Scientist: The target is the MPN domain of UPF0758 protein RHECIAT_CH0001935 from Rhizobium etli: VLSSWSSVIQYCHAAMAHETREQFRILFLDKRNVLIADEVQGRGTVDHTPVYPREVVKRALELSATAIILVHNHPSGDPTPSRADIDMTKVIIEAAKALDITVHDHIIIGKDGHVSLKGLKLI

The starting minibinder is: SNEAARIARLARARMRELLLPVLQAIRRGDSPEEIQRLKRRIARFLNMLRQQGHYGLADRFYRFFVLLLGYDPSVHRIVLRN

In silico complex, binder last:
């Protein structure tokens, strides 16, 4: 059970900080911000497979989520957002907004820390 | 203003219903013909909104639809494909 923001970050860090490939994870929340699902997007992609905003929206609709948190790791260990990270996040935010789905944040997990795109005011 | 907000809420609910089958069909790899059939349901809904005078709302949904379906993360831009 994930009961606080720091617990969510700690869980995601433990799960993702040492992954050798980029993985994209989505936390799906209901209207009370209760976690209803935690899913790795693009699971099984040994080959490079881009994360598609339409797939994020599809799962949110299937789960009746009203909010999501985006999480991914940088295998380099450096959680600094790339331009691609920011651009992809903005597309997802715009898509979700049209359907009344809130994107609370995008968290990037590094080896020894994390970055919040919302906290850096990049979104 | 209250009526406009009510119309927008109802339209978003309808758009959610119409969009999900399109997204599922794309994920399944359904034929281009089947995907187009499902997209036409959305086109008809947007035309209905326009006939009712809701041009701004229909335009915002159209732009949203194009963005959502056209974004190609491998090149980090929208790819407009018929």
């Amino acid at each position: 059970v994930l009961s606080s923001w720091s617990s969510v970050i700690q869980y995601c860090h433990a799960a993702m900080a040492h992954e050798t490939r980029e993985q994209f994870r989505i936390l799906f929340l209901d209207k009370r911000n209760v976690l209803i699902a935690d899913e790795v997007q693009g699971r099984g992609t040994v080959d490079h497979t881009p994360v598609y905003p339409r797939e994020v929206v599809k799962r949110a609709l299937e789960l009746s989520a009203t909010a999501i948190i985006l999480v991914h790791n940088h295998p380099s260990g450096d959680p600094t957002p790339s331009r691609a990270d920011i651009d992809m996040t903005k597309v997802i935010i715009e898509a979700a907004k049209a359907l009344d789905i809130t994107v609370h944040d995008h968290i990037i997990i590094g080896k020894d820390g994390h970055v919040s795109l919302k906290g850096l005011k990049l979104i | 203003s209250n009526e406009a907000a009510r119309i927008a809420r109802l339209a978003r609910a309808r758009m959610r219903e119409l969009l999900l089958p399109v997204l599922q069909a794309i994920r399944r790899g359904d034929s281009p013909e089947e995907i187009q059939r499902l997209k036409r349901r959305i086109a008809r809904f947007l035309n209905m909104l326009r006939q009712q005078g809701h041009y701004g709302l229909a335009d915002r949904f159209y732009r949203f639809f194009v963005l959502l379906l056209g974004y190609d993360p491998s090149v980090h831009r929208i790819v407009l494909r018929n």

Colleague: All structures and binding outcomes here are computed rather than measured.

Scientist: The first candidate changes the binder's I to E at position 26, where isoleucine rests against target R54. Is that favourable for binding?

Colleague: No, it is predicted to be strongly unfavourable. No reliable bound arrangement emerges. Glutamate could pair with arginine, but here R54 may need a nonpolar neighbour along its stem.

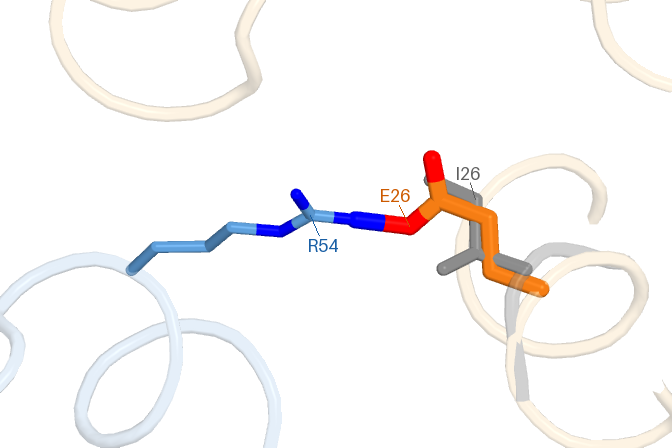
I to E at position 26 near target R54, with the old binder overlaid on the new pose, the old side chain gray, the new orange and target residues blue. Dashes in these pictures mark polar contacts in a single prediction; the text follows the consensus of the predictions, so the two can differ.

Scientist: Next come R to W at position 12, R to K at 16, R to E at 27 and Y to L at 71. On the target, these touch D100, L61/L99, E55/K58 and P53/V91, respectively. True or false: this would outperform the starting design.

Colleague: False, it is expected to fall far short. Its placement is uncertain. Losing salt bridges to target D100 and E55 could contribute, though no single change can be blamed.

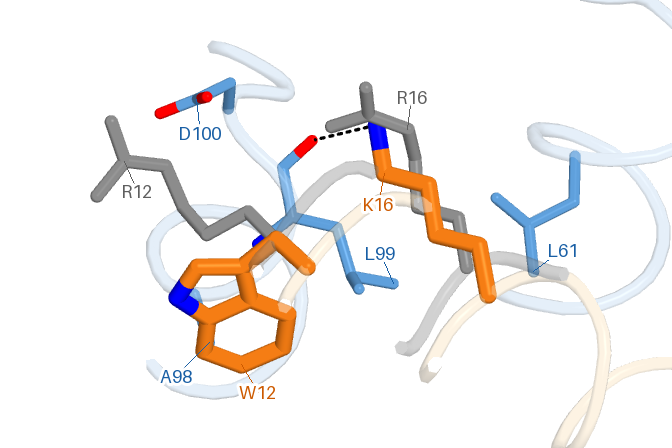
R to K at position 16 and R to W at 12, with target L61, A98, L99 and D100.

Scientist: Does M to L at position 15, which touches target L99, hurt or help?

Colleague: Neither, by the prediction, so methionine stays. Leucine also meets L99, suggesting either hydrophobic side chain serves. Added contacts from binder L19 to target L99 and binder H76 to target H48 bring no clear benefit.

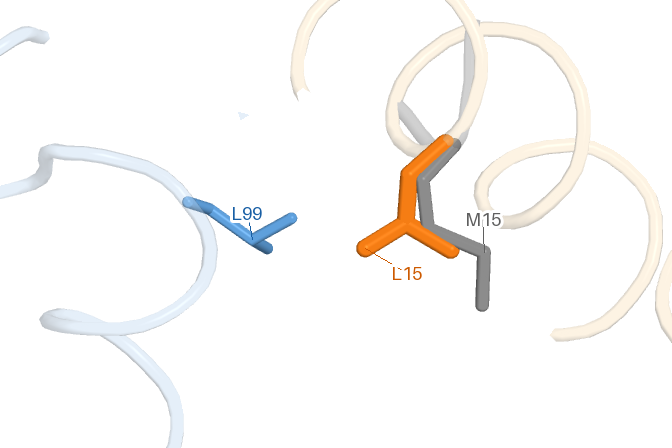
M to L at position 15, beside target L99.

Scientist: Binder L20 lies against target K58, L61 and E62. Is L to Q at position 20 bad news?

Colleague: Yes, very bad news for predicted binding. The complex is no longer well defined. Polar glutamine probably covers target L61 and the neighbouring side-chain stems less well.

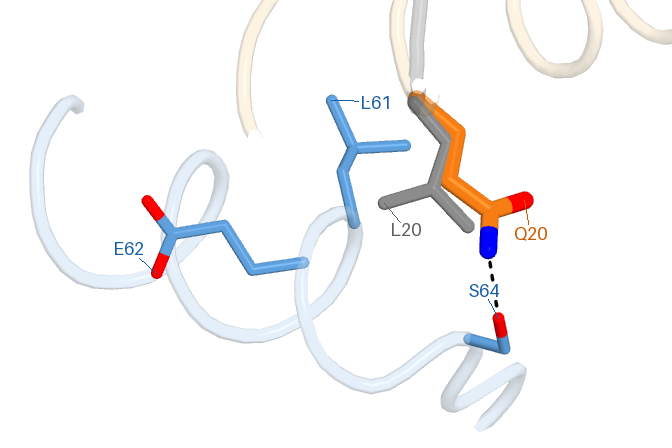
L to Q at position 20, old binder overlaid on the new pose, with target L61, E62 and S64.

Scientist: Take R to L at position 12, I to Q at 26, R to N at 27 and S to Y at 74. The first three meet target D100, R54 and E55/K58; the serine has no steady partner. Is binding tightened or loosened?

Colleague: Greatly loosened, in the model, with no dependable pose. The same two salt-bridging arginines are replaced, along with the isoleucine, so several losses may add up.

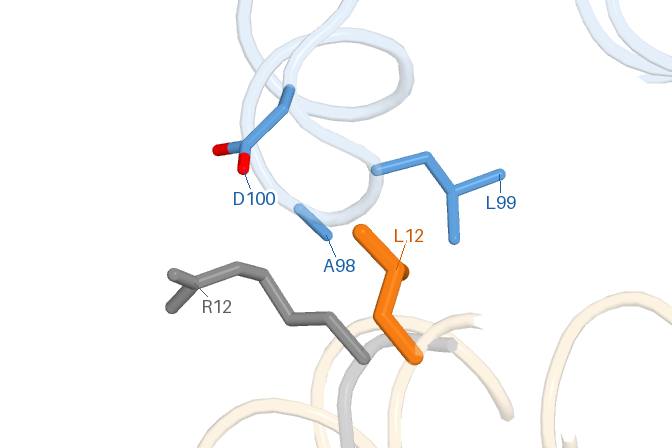
R to L at position 12, with target A98, L99 and D100.

Scientist: Binder P73 sits on target P50, V51 and Y52. Is P to Y at position 73 favourable?

Colleague: No, predicted binding is much worse. Tyrosine finds no lasting contact. Binder D72 and V75 now reach target R54 and P53, but binder R16 loses its hydrogen bond, R27 its salt bridge and Y71 its contact with target P53. Proline's compact, rigid ring may help seat this end of the binder.

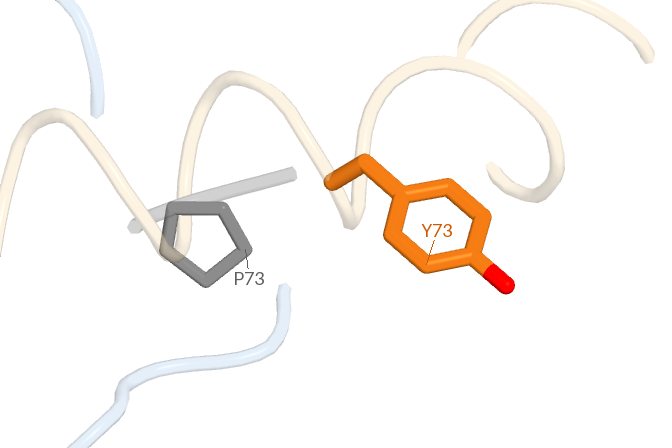
P to Y at position 73, old binder overlaid on the new pose, with no target residue close enough to draw.

Scientist: Now consider L to I at position 23, F to L at 61, F to V at 64 and S to E at 74. Binder L23 touches target V57/K58, F61 grazes target A98, F64 covers target A95/A98/L99, and S74 has no regular contact. True or false: this would beat the starting design.

Colleague: True, it is predicted to bind better, and becomes the current lead. The pose shifts: binder I23 meets target K58, L61 and E62, and binder V64 keeps target L99. Contacts at positions 61 and 74 stay as they were.

Binder R16 and R27 gain salt bridges to target D100 and E62, and binder L19 reaches target L99, while binder L20 and Q24 lose some packing. Smaller hydrophobic side chains may let the helices settle differently, but the credit belongs to the set.

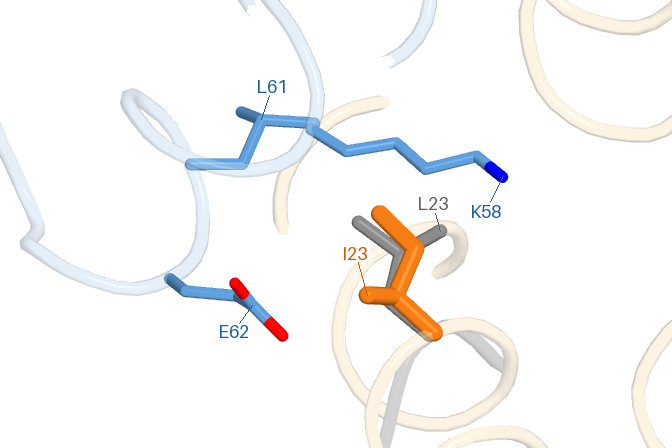
L to I at position 23, old binder overlaid on the new pose, with target K58, L61 and E62.

Scientist: On that lead, take M to F at position 15, R to H at 16, L to Y at 20 and R to H at 27. Their target partners are L99, L61/L99/D100, E62 and E55/E62. Does this hurt or help?

Colleague: It hurts predicted binding badly, leaving no trustworthy pose. Histidine is shorter than arginine and mostly neutral, so it probably cannot sustain the salt bridges. The added aromatic rings may also crowd the interface.

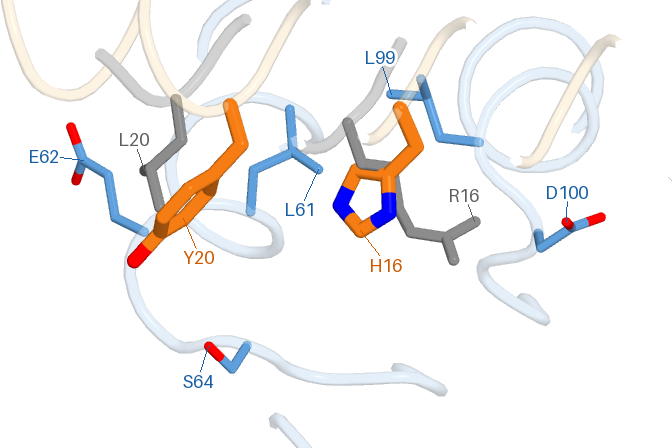
R to H at position 16 and L to Y at 20, with target L61, E62, S64, L99 and D100.

Scientist: Is I to H at position 23 bad news, given that isoleucine contacts target K58, L61 and E62?

Colleague: Yes, computed binding falls sharply, and the binder has no clear placement. A flat, polar ring seems a poor substitute for a branched hydrocarbon on this patch.

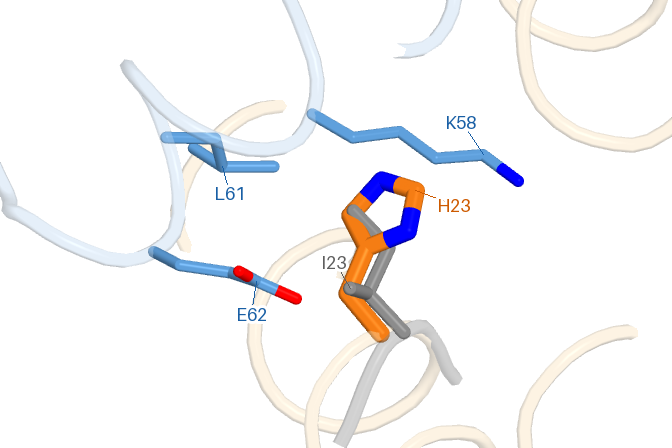
I to H at position 23, with target K58, L61 and E62.

Scientist: What about M to L at position 15, L to S at 19, I to V at 23 and R to Y at 27? They touch target L99, L61/L99, K58/L61/E62 and E55/E62. Tightened or loosened?

Colleague: Much loosened, by the look of the prediction, with no convincing complex. Leucine at 15 is neutral in the starting design, so reduced hydrophobic cover at 19 and 23 and lost charge at 27 are likelier causes.

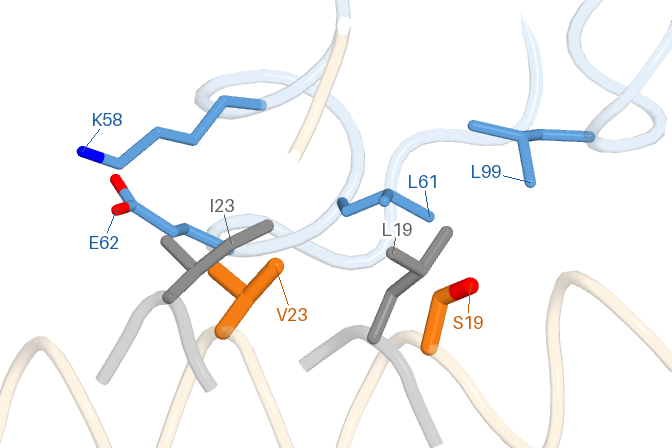
I to V at position 23 and L to S at 19, with target K58, L61, E62 and L99.

Scientist: Another candidate has R to K at position 12, R to H at 16, I to W at 23 and V to I at 64. These contact target A98/D100, L61/L99/D100, K58/L61/E62 and L99. Is it favourable?

Colleague: No, it is modelled as highly unfavourable. The pose is unresolved, but tryptophan may be too bulky, and histidine may not reach the backbone of target L99 as arginine does.

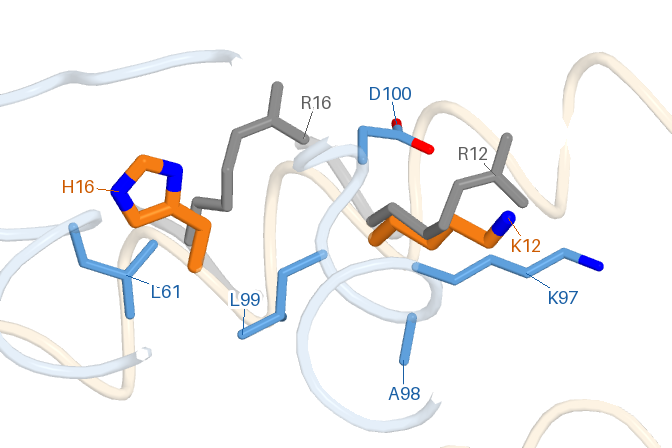
R to K at position 12 and R to H at 16, with target L61, K97, A98, L99 and D100.

Scientist: Consider R to L at position 16, L to I at 19, L to F at 20 and L to E at 67, whose target partners are L61/L99/D100, L61/L99, E62 and R54. True or false: this would outperform the current lead.

Colleague: False, it is expected to bind far worse. No arrangement is reliable. Leucine cannot make arginine's side-chain hydrogen bond or salt bridge, and the other changes may disturb packing.

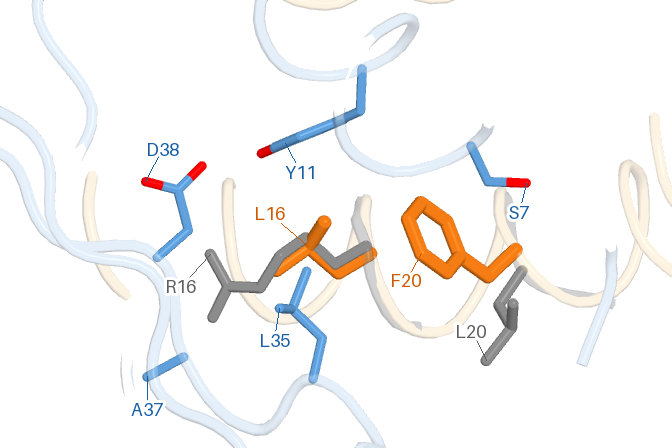
R to L at position 16 and L to F at 20, old binder overlaid on the new pose, with target S7, Y11, L35, A37 and D38.

Scientist: In the current lead, binder I26 has no steady target contact. Does I to E at position 26 hurt or help here?

Colleague: It helps predicted binding slightly, and is carried forward. Glutamate forms a salt bridge with target K58. The same change is very damaging in the starting design; the shifted pose probably lets it gain a partner without sacrificing packing on target R54.

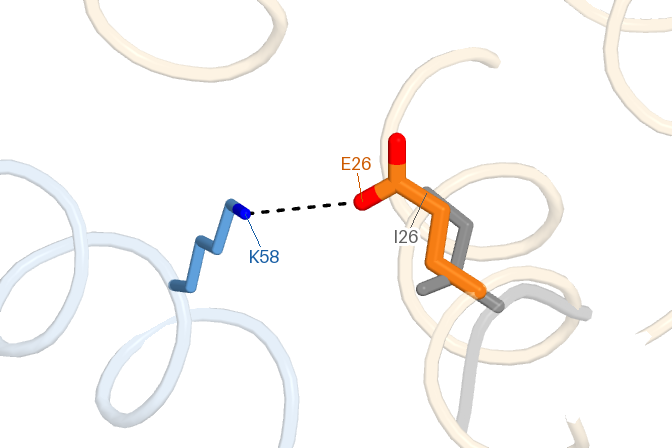
I to E at position 26, beside target K58.

Scientist: Binder R12 touches target A98 and forms a salt bridge with target D100. Is R to A at position 12 bad news?

Colleague: No, it's good news for predicted binding, and joins the current lead. Alanine nestles against target L99 and D100. Binder R16 loses its own bridge to D100 but reaches target I101, and binder V64 gains target A95. A small side chain may allow a closer fit, outweighing the lost bridges and the approach of binder R27 to the like charge of target K58.

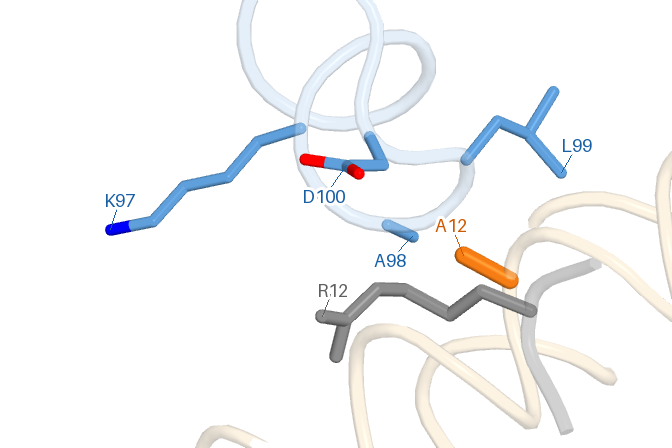
R to A at position 12, with target K97, A98, L99 and D100.

Scientist: With E to P at position 17, where glutamate has no consistent target contact, is binding tightened or loosened?

Colleague: Seemingly neither, in the model, so glutamate stays. Proline has no partner either. Binder R16 leaves target I101 and binder R27 moves away from target K58, effects that might cancel.

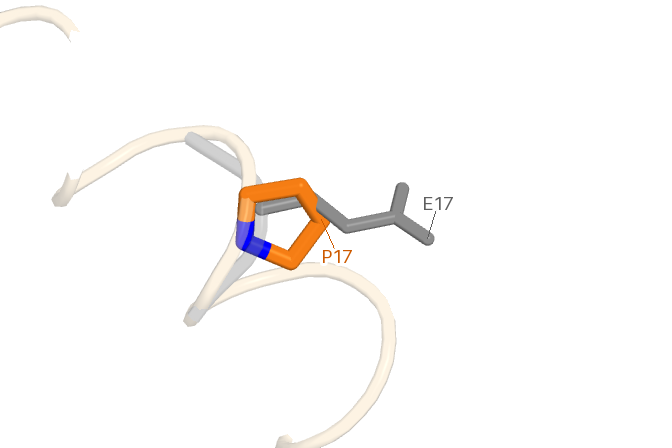
E to P at position 17, with no target residue close enough to draw.

Scientist: Take L to V at position 20, I to Y at 23, L to F at 61 and L to D at 67. They meet target E62, K58/L61/E62, A98 and R54/V91. Is that favourable?

Colleague: No, expected binding is far weaker, without a credible pose. Tyrosine may crowd its patch, and aspartate would put charge beside target V91, though their effects cannot be separated.

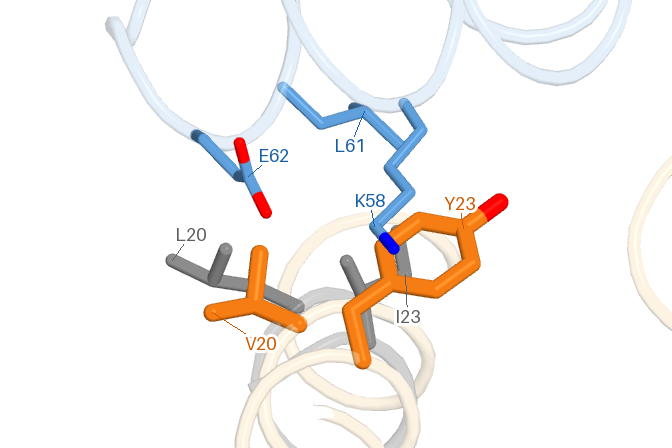
I to Y at position 23 and L to V at 20, with target K58, L61 and E62.

Scientist: Which candidate ranks best overall?

Colleague: The one with A12, I23, E26, L61, V64 and E74, predicted to bind far better than the start: SNEAARIARLAAARMRELLLPVIQAERRGDSPEEIQRLKRRIARFLNMLRQQGHYGLADRLYRVFVLLLGYDPEVHRIVLRN

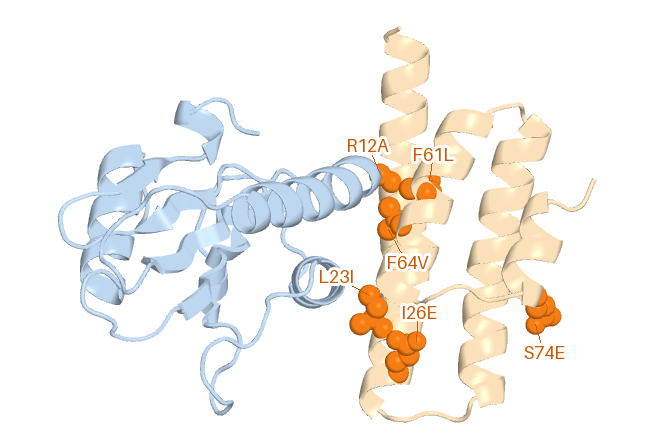
The final complex, with the target pale blue, the binder pale orange and side chains that differ from the start as orange spheres.

Scientist: What does this target want from a binder?

Colleague: The predictions favour aliphatic cover over target L61 and L99, supplied by binder M15, L19, I23 and V64, with a small alanine at 12 and leucine at 20. Binder L67 and L68 extend that cover to target R54, V57 and V91, while binder R16 hydrogen-bonds to the backbone of target L99. Complementary charges surround this: binder E26 with target K58, binder R27 with target E55/E62, and binder R63 with target E94.

They disfavour histidine at binder position 23 and, in the starting pose, glutamine at 20 or tyrosine at 73. Every candidate replacing binder R16 or R27 fares badly, though always alongside other changes. Charge needs judging in context: glutamate at 26 is favoured only after the pose shifts, and alanine at 12 is preferred even at the cost of salt bridges.